Interviewer: The target is a YdhG-like domain-containing protein from Bacteroidota: MNNQVTEYIENAPIEQKEMMKIIRELIHQNVPNLIEEFKWNRPVFKTTKDFAYFQVNKNYLTLGFSMDIDKIIDPKNKLEGTGKTMRHIKLKHTTEIDRTELKTWFLAITNN

The starting binder is a nanobody: EVQLVESGGGLVQAGESLRLSCAASGSLAVVLGMGWYRQPPGKQREGVAAILIGGSLQYAESVKGRFAISKANAKNTVYLQMNSLRPEDTAVYYCKVLLRRRGYWGQGTQVTVSS

Folding the sequences together gives this model.
């Protein structure tokens, strides 16, 4: 666990804090050899390459991904972004966290 | 390699039903998800439904309650039952299979819903 990432999470507004705690735990459960970094003033998660990040906003959490969209499945059309390699979702409440969906995405983008 | 064979598309009138199928074969390892996307005329490809790891079913909001996804045991075949079809459901429907290493797409099957 990276202390700067923990501090970032603990200083966030209550809803974003709880969402980041849930998602951080989910990443650790499903991504072996995970490294947490703090760079660009935000938490970044990596293995050999960066694959996810958090960005706290006033009223929502951005969960960002470095992913090839053809290597994921997003039947609810939640992923936003226009680039080839970067997508994100915006979360307002912990009830919007779909653990099976996120597990599927983390497994797909980190298992090469 | 993985091959996807789609079937079941066609021309129907609004309110009718269709059932799509997609059989996946080849070098199948751990399947993370199987499902359907569609591309309406002049629009970007969008998700429709999927079965994720652990059997979780997911649907786009626009099809919830009308479409049902299911999977045949032992055949790696996924089905999309499309009920109460509307003209806006007109699209090329693509099967997608997600493995741990990559995703695979079918070639698509046309569904056309006339009013």
């Amino acid at each position: 666990m990276n202390n700067q990432v923990t501090e970032y999470i603990e200083n966030a507004p209550i809803e974003q804090k709880e969402m980041m705690k849930i998602i951080r735990e989910l990443i650790h459960q499903n991504v072996p050899n995970l490294i947490e970094e703090f760079k660009w003033n935000r938490p970044v998660f990596k293995t050999t390459k960066d694959f996810a990040y958090f960005q706290v906003n006033k009223n929502y959490l951005t969960l960002g991904f470095s992913m090839d969209i053809d290597k994921i499945i997003d039947p609810k059309n939640k992923l936003e972004g226009t680039g080839k390699t970067m997508r994100h979702i915006k979360l307002k409440h912990t009830t919007e966290i779909d653990r099976t969906e996120l597990k599927t995405w983390f497994l797909a983008i980190t298992n090469n | 390699e993985v091959q996807l064979v789609e079937s079941g598309g066609g021309l129907v009138q609004a309110g009718e039903s269709l059932r799509l199928s997609c059989a996946a074969s080849g070098s199948l390892a751990v399947v993370l998800g199987m499902g359907w996307y569609r591309q309406p005329p002049g629009k970007q490809r969008e998700g429709v439904a999927a079965i994720l790891i652990g059997g979780s079913l997911q649907y786009a909001e626009s099809v919830k309650g009308r479409f049902a996804i299911s999977k045949a045991n032992a055949k790696n075949t996924v089905y999309l039952q499309m009920n109460s079809l509307r003209p806006e459901d007109t699209a090329v429907y693509y099967c997608k299979v997600l493995l741990r290493r990559r995703g695979y797409w079918g070639q698509g099957t046309q569904v056309t819903v006339s009013s």

Where do they meet?

Designer: At the target's loop from D70 to N77 and its largely helical stretch from D98 to N112. The nanobody's A50, Q58 and L98 rest on the loop, while its Y37, G47, A60 and K96 form hydrogen bonds there. Its L32, L52 and S56 lie against the helix. Numbering is sequential along each chain, without an antibody scheme. Structures and binding effects alike are computed, not measured, and reflect how a structure prediction model judges the interface.

Interviewer: What does Q to M at position 58 do?

Designer: It is predicted to impair binding. Methionine at this CDR2 position still packs against the target's P75 and K76, but loses glutamine's hydrogen bond to target D98, suggesting that the polar tip matters. Q58 stays.

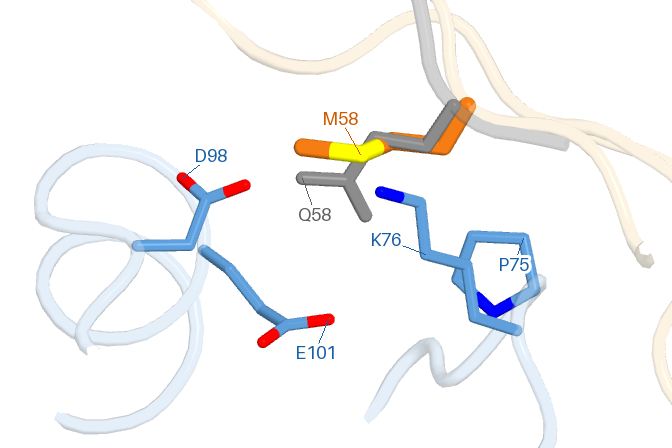
Q to M at position 58, with the old side chain gray, the new one orange, and target P75, K76, D98 and E101 blue. Throughout, dashed lines are the polar contacts of just the one model drawn; some don't hold up in repeat predictions, and the text doesn't count them.

Interviewer: And S to Y at position 56, also in CDR2?

Designer: Predicted affinity rises, making this mutant the running best. Serine meets only target T100, whereas tyrosine also packs against target D98 and hydrogen-bonds to it, so its reach probably helps. Elsewhere, binder Q58 gains a hydrogen bond to target E101 and binder G103 a backbone bond to target D70, while binder L52 loses its packing on target T100 and E101.

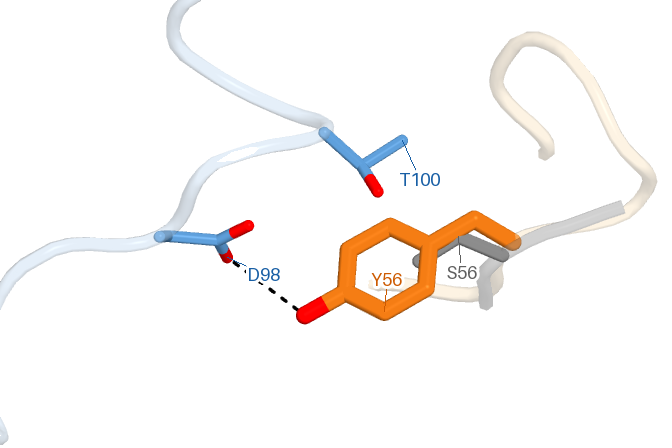
S to Y at position 56, beside target D98 and T100.

Interviewer: What about L to Y at position 32, in CDR1?

Designer: By the model, that mutant is far less likely to bind, so leucine stays. Both side chains lie against the target's L107 and A108, and the contacts don't explain the drop.

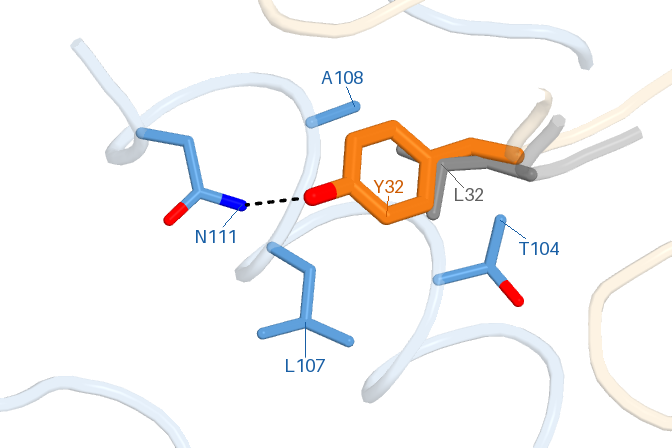
L to Y at position 32, with target T104, L107, A108 and N111.

Interviewer: How does Q to M at position 58 fare with Y56 present?

Designer: Predicted affinity falls again. Methionine touches target P75, K76 and E101 but gives up the hydrogen bonds to D98 and E101. New helix contacts from the binder's L52 and R100 apparently don't compensate.

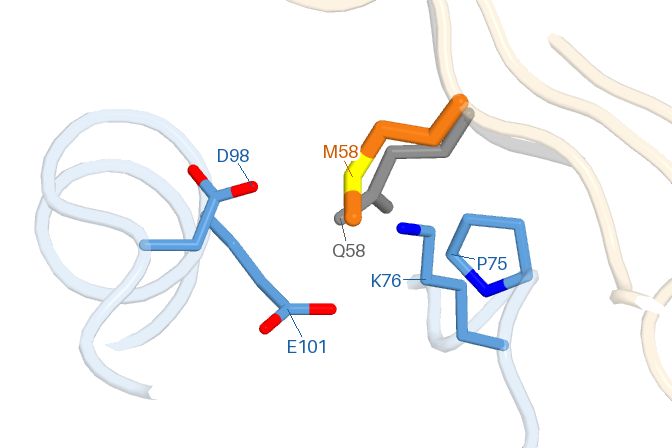
Q to M at position 58, with target P75, K76, D98 and E101.

Interviewer: And G to K at position 33?

Designer: It is predicted to impair binding severely. This CDR1 glycine just grazes target I73, and with lysine the model cannot place the nanobody reliably. There may be no room for a long side chain.

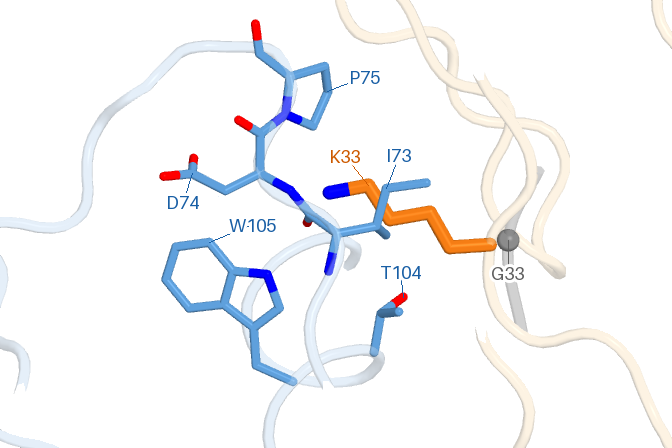
G to K at position 33, overlaid on the earlier pose near target I73, D74, P75, T104 and W105.

Interviewer: What happens with Y to P at position 56?

Designer: Predicted affinity falls sharply. Proline keeps the contact with target T100 but loses both packing and bonding to D98, and binder I53 leaves target K103. Proline's constrained backbone may also distort CDR2.

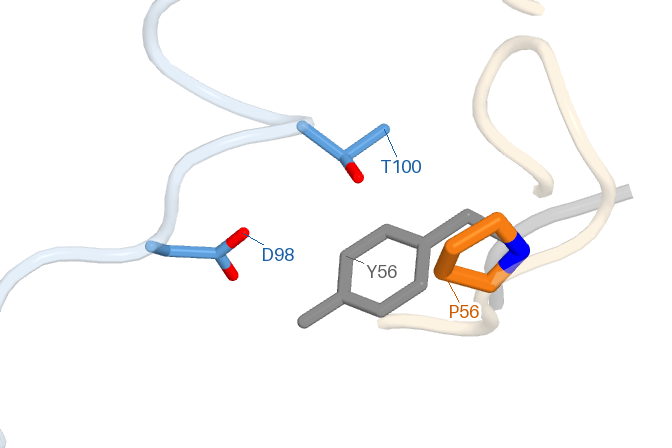
Y to P at position 56, beside target D98 and T100.

Interviewer: And G to I at position 35?

Designer: Binding becomes much less likely, by the model, which finds no dependable arrangement for the pair. Glycine lightly brushes target I73, so a branched side chain could crowd that loop.

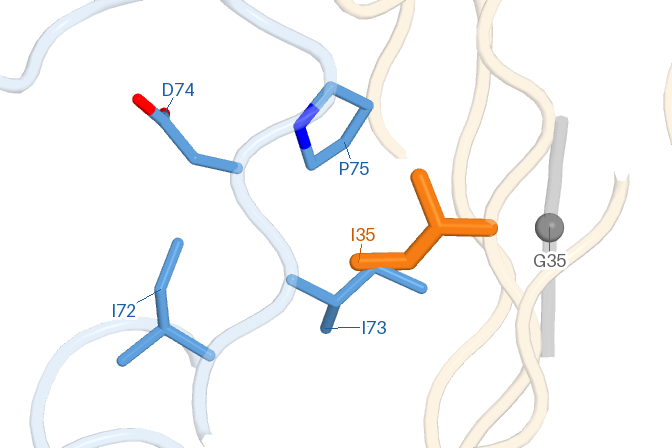
G to I at position 35, overlaid on the earlier pose near target I72 through P75.

Interviewer: What about Y to I at position 56?

Designer: That swap is predicted to impair binding. Isoleucine retains target T100 but loses D98, having no hydroxyl to offer it. The bonds from binder Q58 to target E101 and binder G103 to target D70 also disappear. Hydrophobic bulk alone seems insufficient, and Y56 stays.

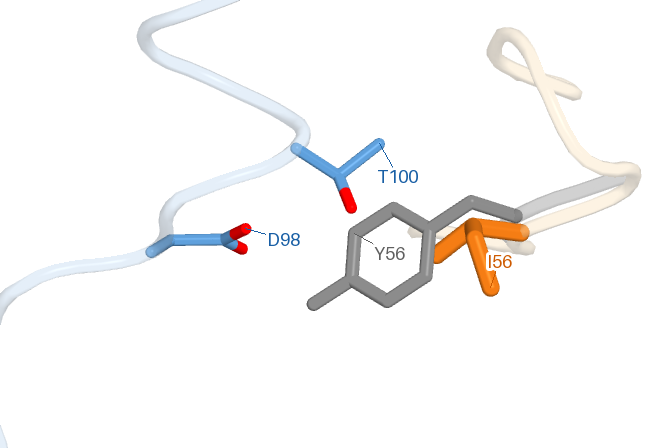
Y to I at position 56, beside target D98 and T100.

Interviewer: And Q to F at position 58?

Designer: Predicted affinity drops steeply, with no trustworthy placement of the binder. Phenylalanine cannot replace glutamine's hydrogen bonds to the target's acidic D98 and E101, and its rigid ring may fit poorly too.

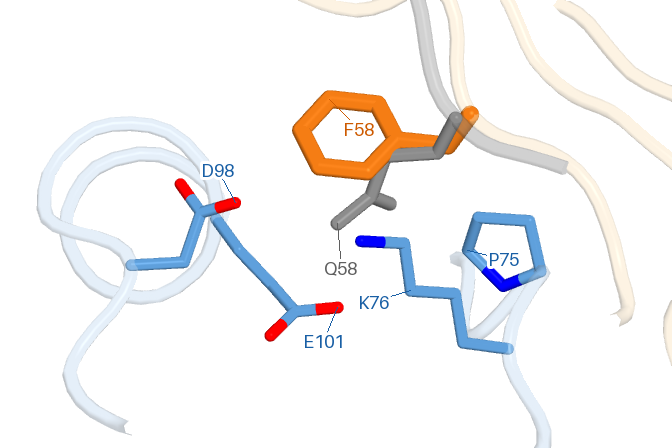
Q to F at position 58, with target P75, K76, D98 and E101.

Interviewer: In CDR3, what does L to V at position 98 do?

Designer: It is predicted to improve binding, and joins Y56 in the running best. Valine keeps target K71 and I73 while giving up I72 and A108, and binder L52 gains contact with target T104. Perhaps the shorter side chain lets the surfaces settle together more comfortably.

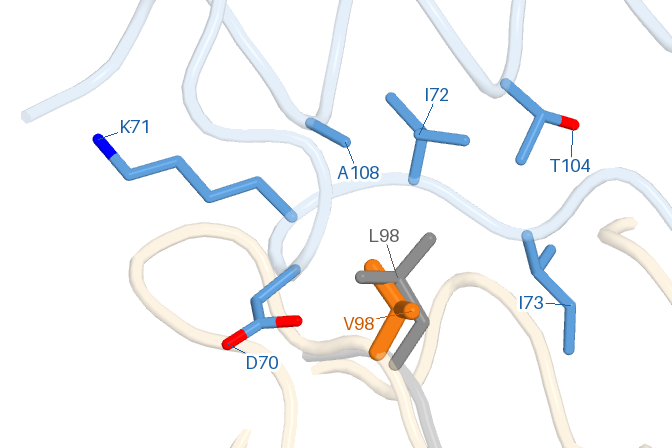
L to V at position 98, with target D70 through I73, T104 and A108.

Interviewer: And A to L at position 50, in CDR2?

Designer: The model rates this mutant far less likely to bind and cannot dock it with confidence. Alanine's methyl group already sits against target I73 and P75, so leucine probably overfills the space.

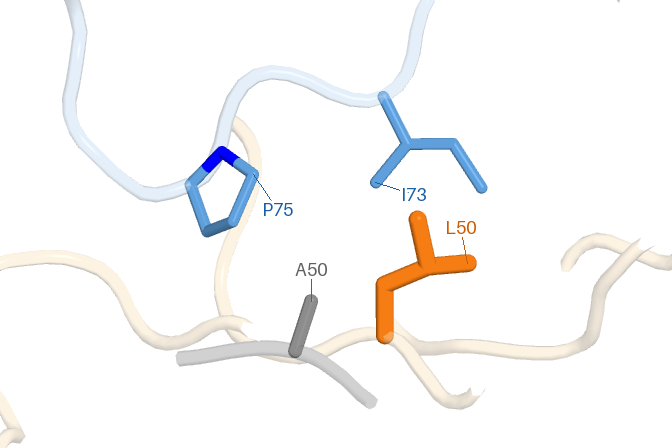
A to L at position 50, beside target I73 and P75.

Interviewer: What does L to Y at position 32 do with V98 present?

Designer: Predicted affinity rises, and Y32 enters the running best. Like leucine, it rests on target L107 and A108, but the backbones of binder R100 and G103 gain hydrogen bonds to target K71 and D70, respectively. This same swap fares very badly alongside binder L98, so its effect depends on position 98. Possibly valine leaves room for the ring to be accommodated.

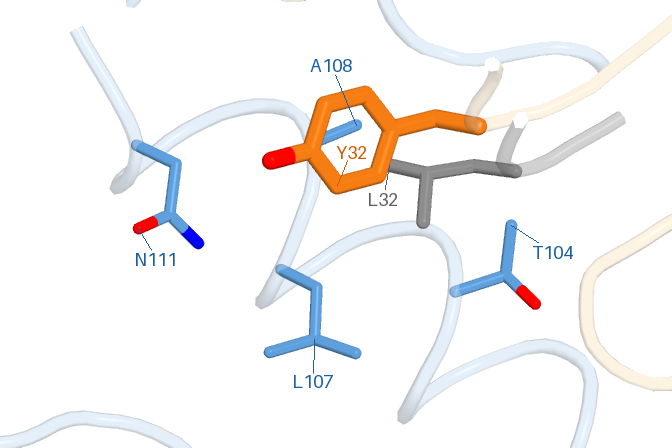
L to Y at position 32, with target T104, L107, A108 and N111.

Interviewer: And Y to W at position 59?

Designer: Predicted binding is essentially unchanged, so Y59 stays. Either ring at this CDR2 position only skims target P75 and K76, and a new contact between binder L52 and target I73 brings no evident benefit.

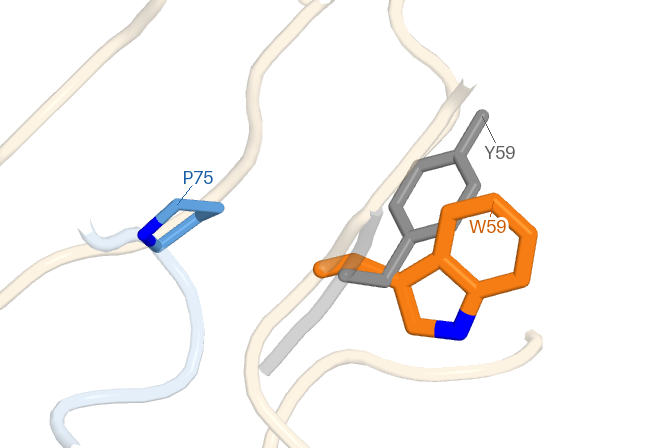
Y to W at position 59, near target P75.

Interviewer: What about G to Y at position 35?

Designer: It is predicted to impair binding greatly. As with isoleucine here, no reliable complex emerges, which supports the idea that space beside target I73 is tight.

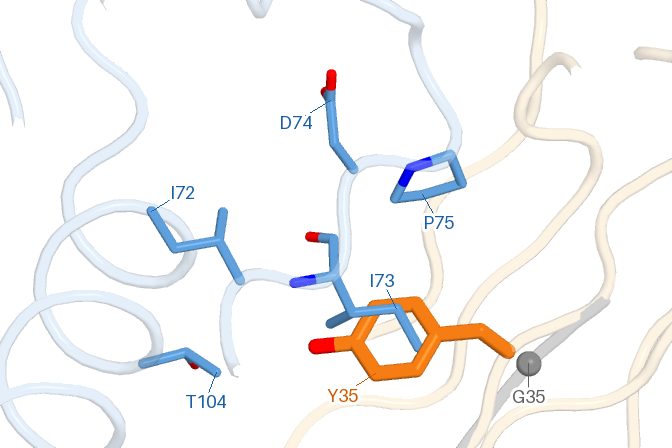
G to Y at position 35, overlaid on the earlier pose near target I72 through P75 and T104.

Interviewer: And G to S at position 103, in CDR3?

Designer: Predicted affinity holds about level, and glycine is kept. Glycine bonds to target D70 through its own backbone, while serine bonds to that residue's backbone, apparently an even trade.

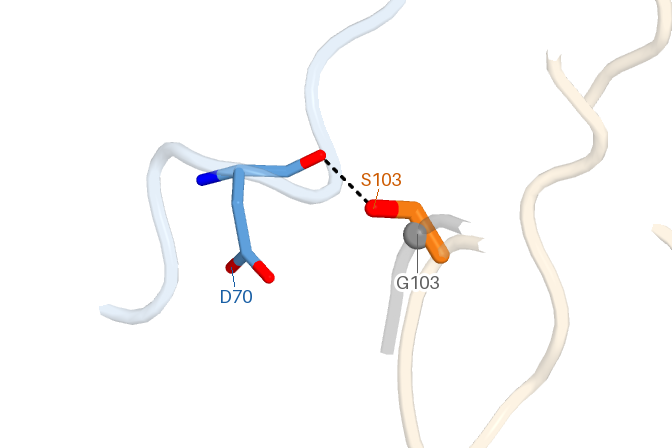
G to S at position 103, beside target D70.

Interviewer: What does Y to F at position 32 do?

Designer: The mutant is about as likely to bind, by the model. Phenylalanine keeps target L107 and A108 and adds N111, suggesting that tyrosine's hydroxyl is dispensable. The running best retains Y32.

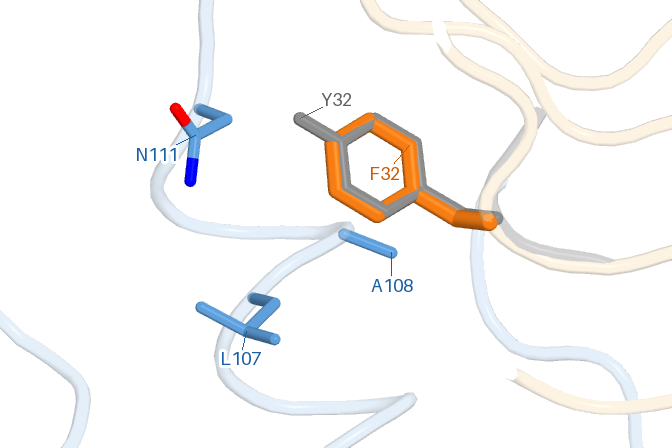
Y to F at position 32, with target L107, A108 and N111.

Interviewer: And L to Y at position 52, in CDR2?

Designer: Predicted affinity falls. Tyrosine keeps leucine's contacts with target E101 and T104, adds packing on I73 and P75, and hydrogen-bonds to W105 and the I73 backbone. Binder Y32 and V98 gain contacts too, though binder I53 loses target K103. The contacts don't readily explain the fall, but a ring wedged between loop and helix might introduce strain.

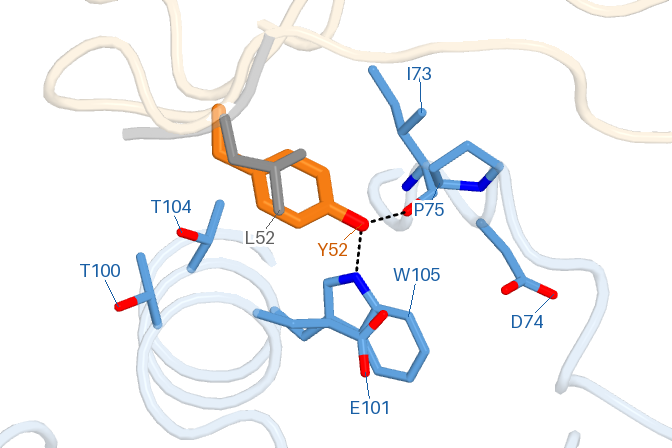
L to Y at position 52, among target I73, P75, E101, T104 and W105.

Interviewer: What about G to F at position 33?

Designer: A large loss of affinity is predicted, and the binder's placement becomes uncertain. Since lysine does the same, bulk beside target I73 or the loss of glycine's flexibility seems a likelier cause than charge.

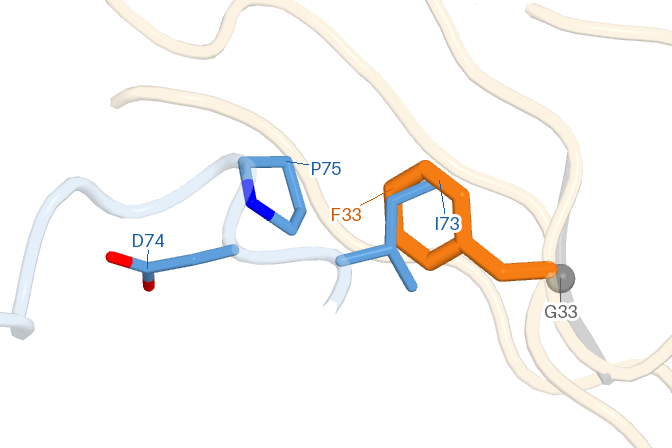
G to F at position 33, overlaid on the earlier pose near target I73, D74 and P75.

Interviewer: And R to Y at position 101, in CDR3?

Designer: That is predicted to impair binding, so arginine stays. Both residues make only glancing contact with target K71, but binder G103 loses its backbone bond to target D70, hinting at an indirect effect on CDR3's shape.

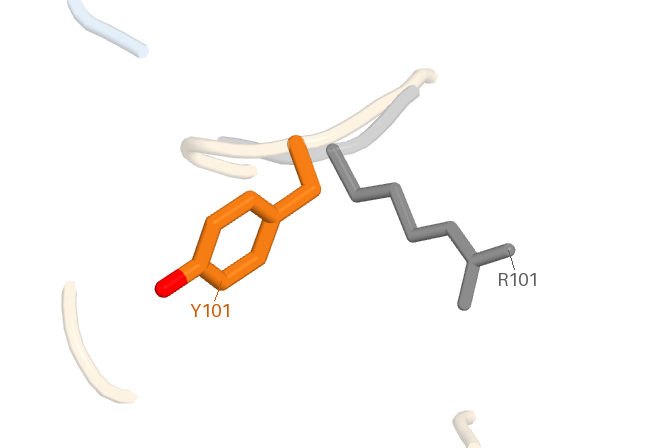
R to Y at position 101, with no target residue close enough to draw.

Interviewer: Which design comes out best overall?

Designer: The one combining S to Y at position 56, L to V at position 98 and L to Y at position 32. Its modelled interface is confident, and it is predicted to be far more likely to bind than the start: EVQLVESGGGLVQAGESLRLSCAASGSLAVVYGMGWYRQPPGKQREGVAAILIGGYLQYAESVKGRFAISKANAKNTVYLQMNSLRPEDTAVYYCKVVLRRRGYWGQGTQVTVSS

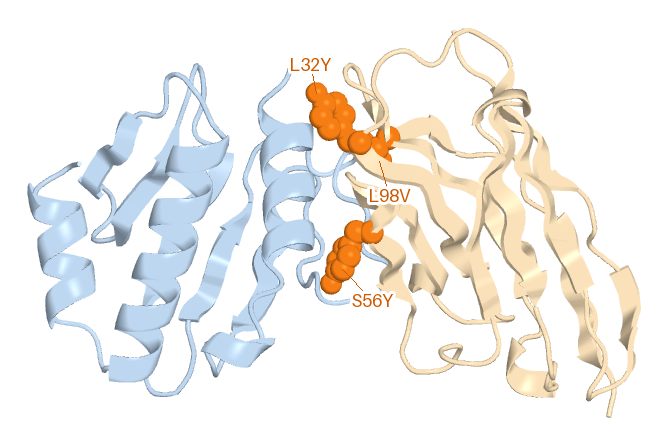
The final complex, with the target pale blue, the binder pale orange and side chains that differ from the start as orange spheres.

Interviewer: So what does this target want from a binder?

Designer: The predictions favor hydrogen-bond donors facing its acidic patch, with binder Y56 reaching target D98 and binder Q58 reaching target D98 and E101. Along the helix, they favor leucine over tyrosine at binder position 52, and an aromatic ring at 32 against target L107 and A108, provided binder position 98 is the smaller valine. The binder's Y37, G47, K96, R100 and G103 hydrogen-bond to the target's loop, though of these only 103 is varied.

The predictions argue against nonpolar replacements at binder positions 56 and 58, tyrosine at 101, and especially bulk near target I73 and P75, where they favor keeping the binder's small G33, G35 and A50.